The target was a bacterial antibiotic biosynthesis monooxygenase: MHTAFIRIKVRTDSAESVAAAMRALVAPTLAEQGCHVYSFYRDLDDPSLFLCFEQWASRADLDTHGSTAHVQAFLRAFGPVIERWESNHATTLTNEYDSCNEP

The starting binder was a nanobody, numbered sequentially along its chain: DVQLVESGGGLVQAGGSLRLSCAASGFTSRDLYWYWGRQAPGKGREWVSDISSSDGSTYYASSVKGRFTISRDNAKNTLYLQMNNLKPEDTALYYCVKLGYSEYYPLVIVWGQGTQVTVSS

Predicted structure:
């Protein structure tokens, strides 16, 4: 399981267009091989800052996601308005107590 | 460190040609997005051209289509822009932007400092 937390800051005058386009990415991404979680969030204080939470079965599945037609179309339309892109890759902190209580 | 360095700009008369280069360092050959933009004096940033990392398809702004040609050399990790039949309205700071994988860290986006192109009438 490969987890990613993404922060994307965009040009303020493009924030509404980006928000709409990010919403449109969700369904086709969830249909991809290995996608478990894919969701976007908008920062409560900065309306041009967007957050993404993703979980994939493997790093290879995440890499393939970047090459899909829907991601490439998004980047072609909105790549020029992206001001910052920060990503953190992580693994889940497992609750060992809950695992021990499972039958 | 990841870095983009543009070169090949200069002063040229209308109708002339220039070839811009954008050398990338600290990136692997794999990327999601690599493009040329430009910024004219007192204007906002304008996307000019990109090339698909997946199939090599090229895309151009309508103002430069037929005059500019984008290409890349993966062995040199370099993006090119051949600019022909230059017009005074092409005068701008030309910069490249790459969203790609660094050797050490995951996906990053980086801007070059730019190279100045000035087209005299």
């Amino acid at each position: 399981m490969h987890t990613a937390f993404i922060r994307i800051k965009v040009r303020t005058d493009s924030a509404e267009s980006v928000a709409a386009a990010m919403r449109a990415l969700v369904a086709p991404t969830l249909a991809e091989q290995g996608c478990h979680v894919y969701s976007f969030y908008r920062d409560l204080d900065d309306p041009s800052l967007f957050l993404c939470f993703e979980q994939w079965a493997s790093r290879a599945d995440l890499d393939t996601h970047g090459s899909t037609a829907h991601v490439q179309a998004f980047l072609r339309a909105f790549g020029p308005v992206i001001e910052r892109w920060e990503s953190n890759h992580a693994t889940t902190l497992t609750n060992e107590y809950d695992s021990c209580n499972e039958p | 460190d990841v870095q983009l360095v543009e070169s090949g700009g200069g002063l040229v008369q209308a109708g002339g040609s220039l070839r811009l280069s954008c050398a990338a360092s600290g990136f692997t050959s794999r990327d999601l997005y690599w493009y040329w933009g430009r910024q004219a004096p007192g204007k906002g940033r304008e996307w000019v051209s990109d090339i698909s990392s997946s199939d090599g398809s090229t895309y151009y702004a309508s103002s430069v289509k037929g005059r500019f040609t984008i290409s890349r050399d993966n062995a040199k990790n370099t993006l090119y822009l051949q600019m022909n039949n230059l017009k005074p309205e092409d005068t701008a700071l030309y910069y490249c932007v790459k969203l790609g994988y660094s050797e050490y860290y995951p996906l990053v986006i980086v801007w070059g400092q730019g190279t100045q192109v000035t087209v005299s009438s």

The site had a helical side, including target Asp63, Gln72, Leu75 and Arg76, and a strand side around target Trp85, Ser87 and His89. The nanobody's CDR1 and CDR2 faced the helical side, CDR3 reached the strands, and framework residues lay near the junction. All structures and binding effects here came from computation rather than experiment.

The first mutant, Y35P+P106D, looked in silico like a large downgrade from the starting baseline. Binder Tyr35 had rested on target Gly79 and Pro80, and binder Pro106 on target His89, but the mutant could not be placed reliably. Proline may have distorted the strand at 35, or aspartate may have suited the CDR3 contact poorly.

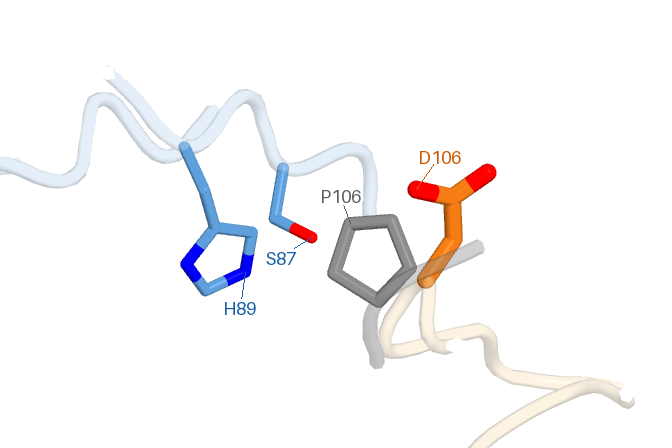
P106D is shown beside target Ser87 and His89, with the old side chain gray, the new one orange and target residues blue. These views use one predicted model apiece and draw its polar contacts as dashes; the text follows the consensus of the predictions, so the two can differ.

L32H+Y33G appeared to impair predicted binding severely. Binder Leu32 had touched target Gly66 and Leu75, while binder Tyr33 had covered target Leu75, Arg76, Gly79 and Pro80 and hydrogen-bonded to the Leu75 backbone. No convincing pose remained, plausibly because a polar ring and a missing side chain stripped away much of this nonpolar cover.

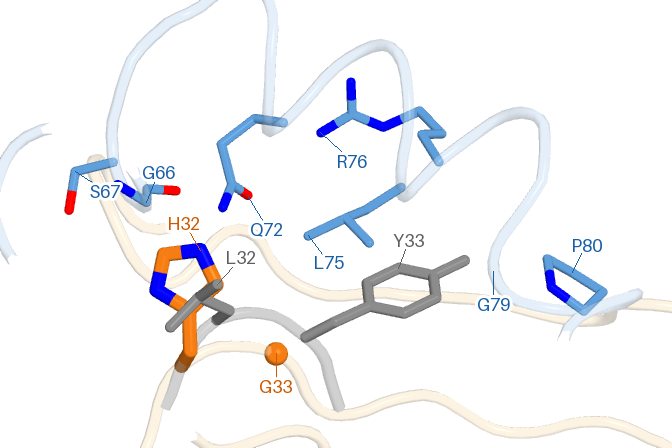
L32H+Y33G is laid onto the earlier design's pose, near target Gly66, Gln72, Leu75 and Arg76.

Y33K was predicted to compromise binding badly. With binder Tyr33 alone replaced, the complex again became uncertain. A flexible, charged lysine was probably a poor substitute against target Leu75, especially with the positive Arg76 next door.

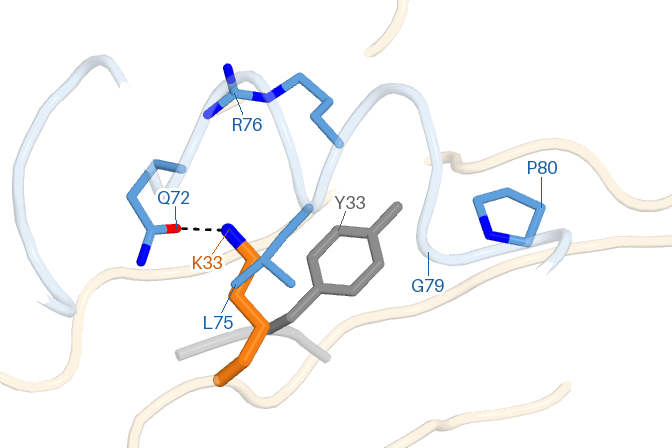
Y33K is shown with target Leu75, Arg76, Gly79 and Pro80.

Checked in silico, L99Y looked like a downgrade. Binder Leu99 had bridged target Leu75 and Trp85, where the two sides of the site met. The mutant had no dependable pose, but I suspect the tyrosine ring was too bulky for that space.

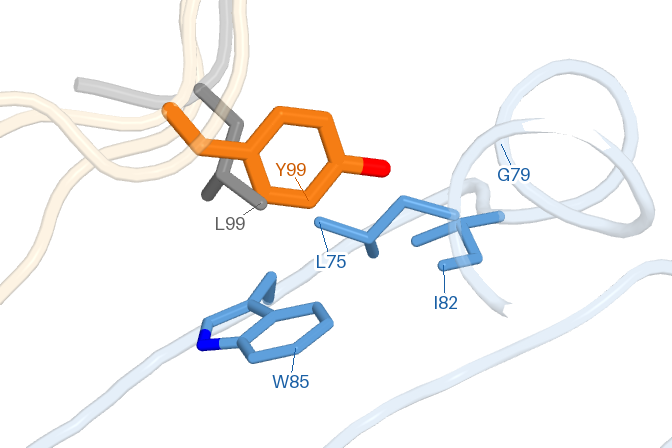
L99Y is shown among target Leu75, Gly79, Ile82 and Trp85.

D50Q+I109M appeared to improve modelled binding and became the baseline. Binder position 50 traded its salt bridge with target Arg76 for simple packing, and binder Tyr33 lost contact with that arginine. Binder Met109 lay against target Ile82 and Trp85, as isoleucine had. The more flexible methionine may have fitted better, although the paired edits left the credit unassigned.

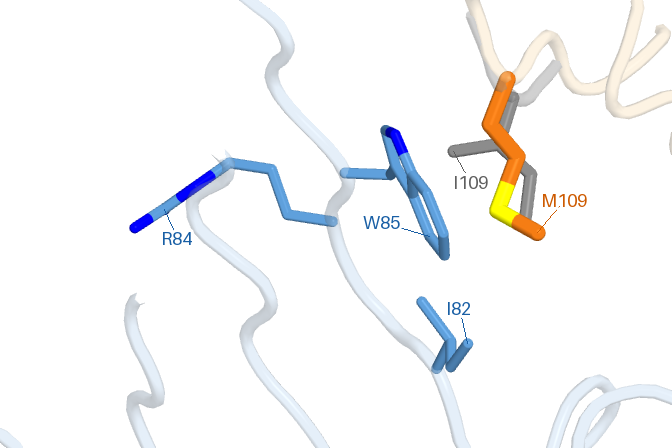
I109M is shown against target Ile82, Arg84 and Trp85.

In the calculations, L32E+Q50Y appeared to compromise binding heavily. Binder Leu32 had packed against target Gly66 and Leu75, and binder Gln50 against target Arg76; the mutant's placement was unresolved. Burying a carboxylate on a nonpolar patch would be costly, and the tyrosine may have added to the damage.

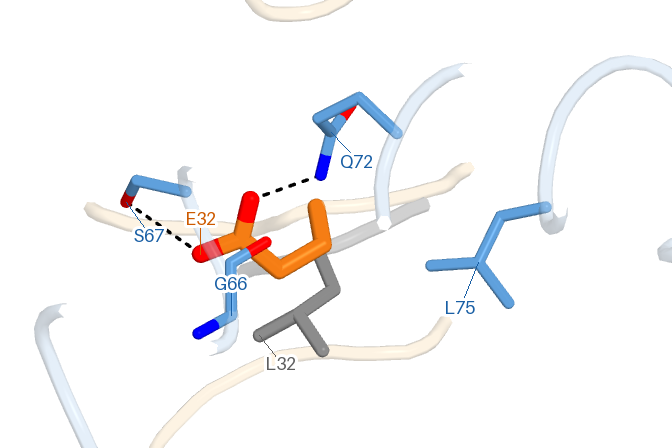
L32E is shown near target Gly66, Ser67, Gln72 and Leu75.

Y33F looked like an upgrade in silico and was carried forward. Binder Phe33 touched target Leu75 and Gly79 just as the baseline's tyrosine had, suggesting that the hydroxyl was dispensable on this nonpolar surface. Elsewhere, binder Met109 gained target Arg84, while binder Gln50 and Leu99 eased away from target Arg76 and Leu75, respectively.

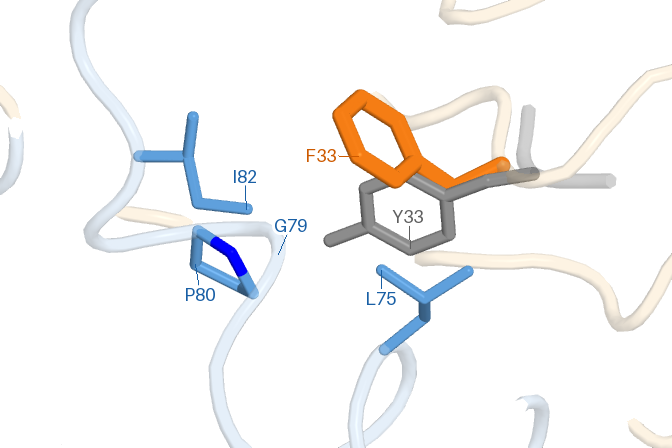
Y33F is shown with target Leu75, Gly79, Pro80 and Ile82.

S54Q+Y59Q appeared to weaken predicted binding greatly. Binder Ser54 had only grazed target Gln72, whereas binder Tyr59 had lain against target Arg76. No reliable pose emerged. Aromatic rings pair well with arginine, so losing one was a plausible cause, though the larger residue at 54 could also have mattered.

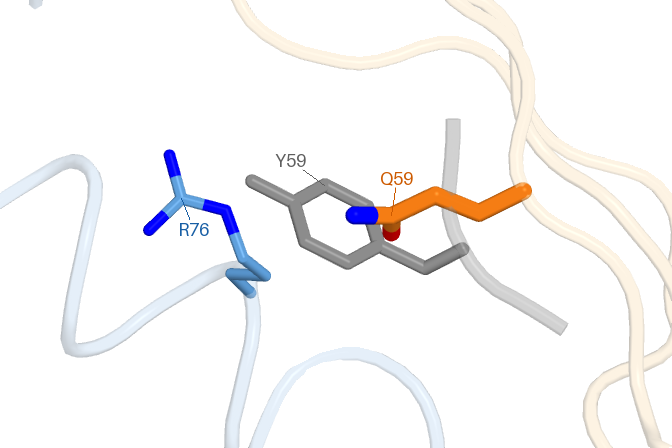
Y59Q is shown beside target Arg76.

Q50Y on its own was computed to compromise binding. Binder Gln50 had been only marginally in contact, and tyrosine added a hydrogen bond to target Gln72 and packing against target Arg76. Those gains did not explain the decline.

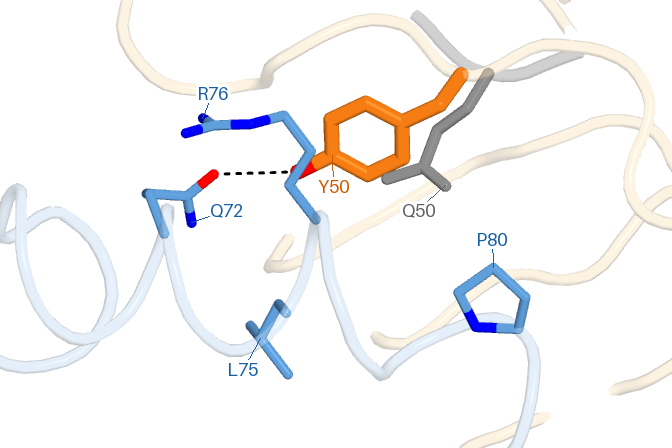
Q50Y is shown with target Gln72, Leu75, Arg76 and Pro80.

Once modelled, Y101F looked like a major downgrade. Both rings at binder position 101 merely brushed target Arg59 and Asp63, so the contacts offered no clear explanation. The hydroxyl may have mattered near those charged residues, or for the shape of CDR3.

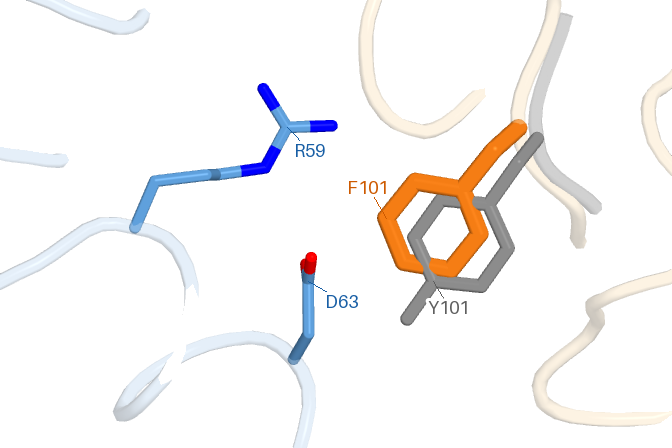
Y101F is shown near target Arg59 and Asp63.

P106H appeared to leave predicted binding about the same and was not kept. Binder Pro106 had leaned on target His89, while histidine found no lasting partner. That particular contact therefore seemed to contribute little.

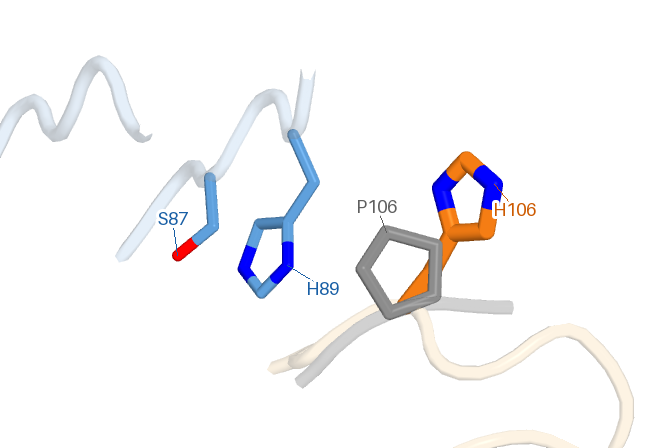
P106H is shown beside target Ser87 and His89.

Per the calculations, L32M appeared to reduce binding. Binder Met32 met the same target residues as leucine, Gly66 and Leu75. With the partners unchanged, I could only infer that branched leucine matched the surface better.

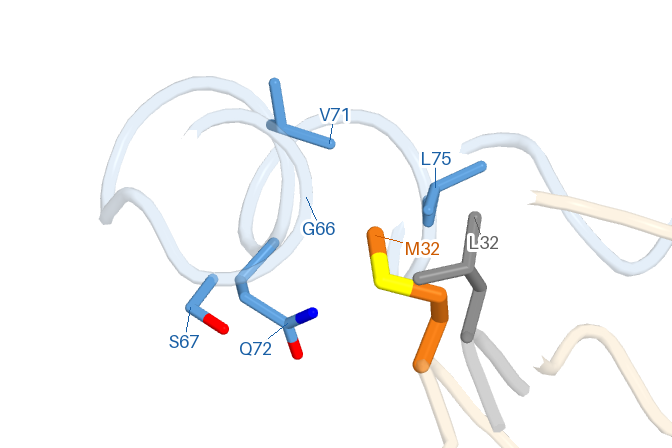
L32M is shown among target Gly66, Val71, Gln72 and Leu75.

P106D+M109I looked like a steep downgrade in silico. Binder Pro106 had contacted target His89, and binder Met109 had stretched along target Ile82 through Trp85; the mutant gave no trustworthy pose. Both mutants carrying Asp106 had now fared very poorly, which made that charge suspect, though it was not tested alone.

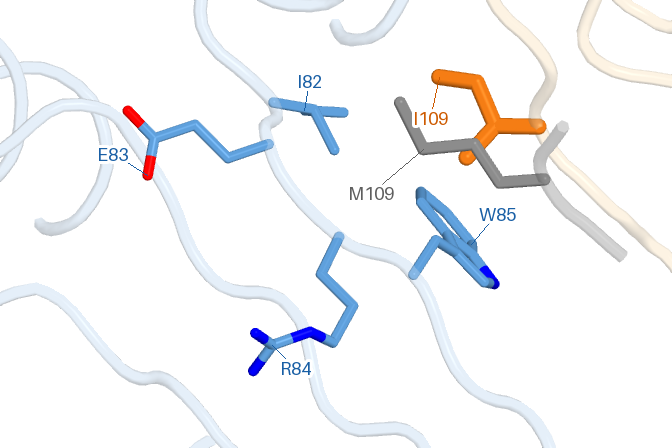
M109I is shown against target Ile82, Glu83, Arg84 and Trp85.

L32A+L99I appeared to impair computed binding. Binder Ala32 made a backbone hydrogen bond to target Gln72 but lacked leucine's packing on target Gly66 and Leu75. Binder position 99 switched from target Trp85 to Leu75, and binder Leu107 also lost that tryptophan. The thinner hydrophobic cover probably outweighed gains elsewhere, including a hydrogen bond from binder Tyr101 to the target Asp63 backbone.

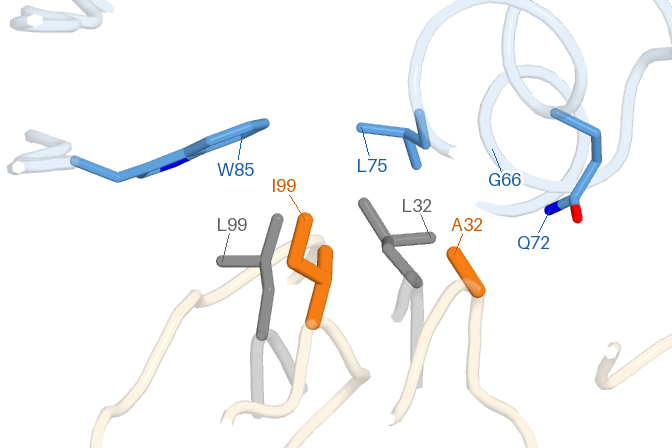
L32A+L99I is shown with target Gly66, Gln72, Leu75 and Trp85.

Q50D was predicted to boost binding and joined the baseline. Where binder Gln50 had hardly reached the target, the restored aspartate formed a salt bridge with target Arg76. Binder Phe33 and Trp47 also closed on that arginine, and binder Tyr35 hydrogen-bonded to the target Gly79 backbone, though some packing was lost elsewhere. Charge pairing likely explained the advantage over glutamine and tyrosine, and the result hinted that methionine had driven the earlier D50Q+I109M gain.

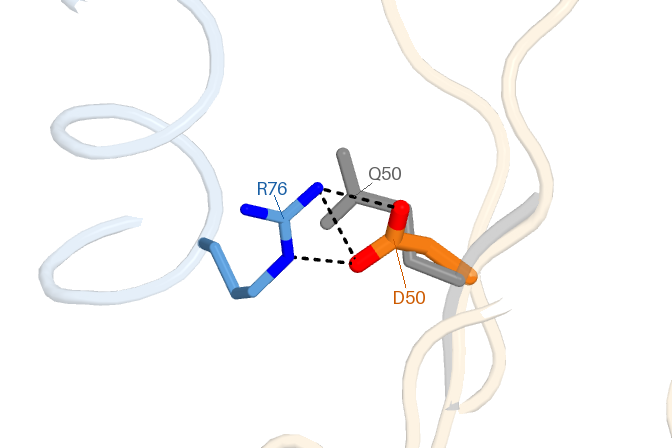
Q50D is shown beside target Arg76, with the old binder laid onto the new pose.

Checked in silico, S29Y+F33I looked like an upgrade, and both edits were kept. Binder Ser29 had lacked a steady partner, whereas Tyr29 packed against target Arg59 and hydrogen-bonded to target Asp63. Binder Ile33 retained target Leu75 but gave up Arg76. Binder Tyr101 gained target His89 and lost a hydrogen bond to Asp63. The wider CDR1 footprint may have helped, but neither edit was isolated.

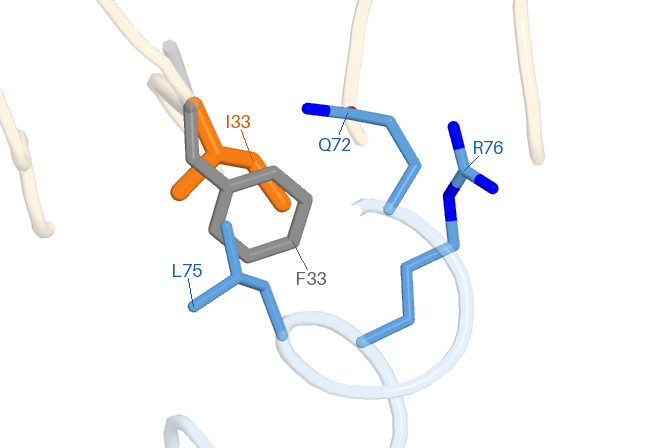
F33I is shown with target Gln72, Leu75 and Arg76.

M109Q appeared to impair predicted binding. Binder Gln109 still touched target Trp85 but replaced methionine's packing on target Ile82 with a hydrogen bond to its backbone. Binder Tyr35 and Trp111 gained target Pro80, while binder Tyr29 lost both its partners and binder Leu32 lost target Gly66. The amide probably suited this hydrophobic spot less well and may have shifted the whole nanobody.

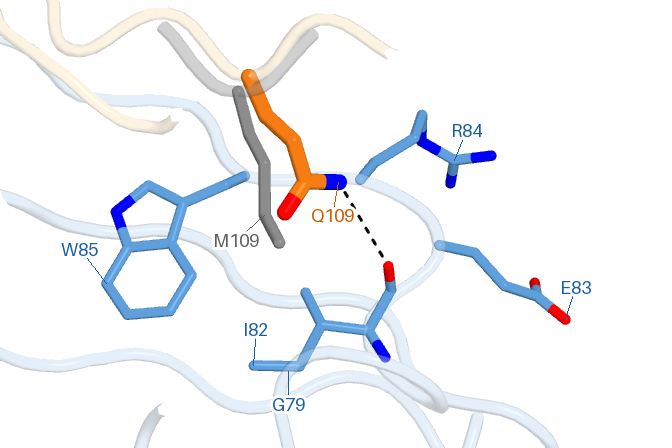
M109Q is shown near target Ile82, Glu83, Arg84 and Trp85.

The best design overall, predicted to bind far better than the start, carried S29Y+Y33I+I109M: DVQLVESGGGLVQAGGSLRLSCAASGFTYRDLIWYWGRQAPGKGREWVSDISSSDGSTYYASSVKGRFTISRDNAKNTLYLQMNNLKPEDTALYYCVKLGYSEYYPLVMVWGQGTQVTVSS

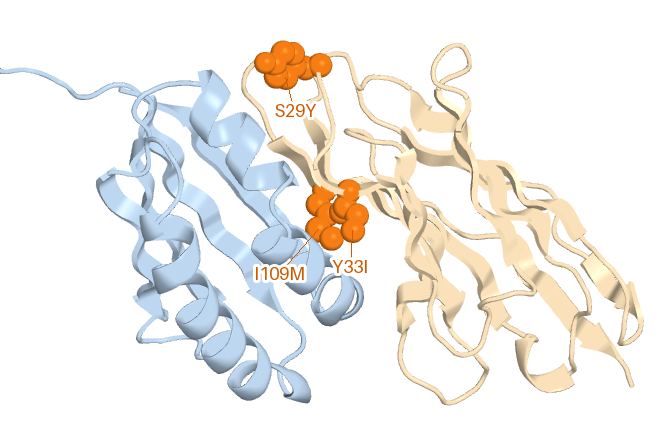
The final complex is shown with the target pale blue, the binder pale orange and the side chains that differ from the start as orange spheres.

Taken together, the predictions favored a hydrophobic center over target Leu75, Ile82 and Trp85. On the binder, that meant leucine at 32 and 99, methionine at 109, and a nonpolar residue at 33, either phenylalanine or, alongside Tyr29, isoleucine. Binder Tyr35, Leu107 and Trp111 extended this surface. Around it, the preferred designs met target Arg76 with binder Asp50, flanked by Trp47 and Tyr59, and presented binder Tyr29 and Tyr101 to the charged patch at target Arg59 and Asp63.

The predictions disfavored lysine at binder position 33, methionine at 32, tyrosine at 50 or 99, glutamine at 109 and removal of the Tyr101 hydroxyl. Polar or small residues at 32, glycine at 33, proline at 35, glutamine at 54 or 59 and aspartate at 106 also looked worth avoiding, though that evidence came only from paired edits.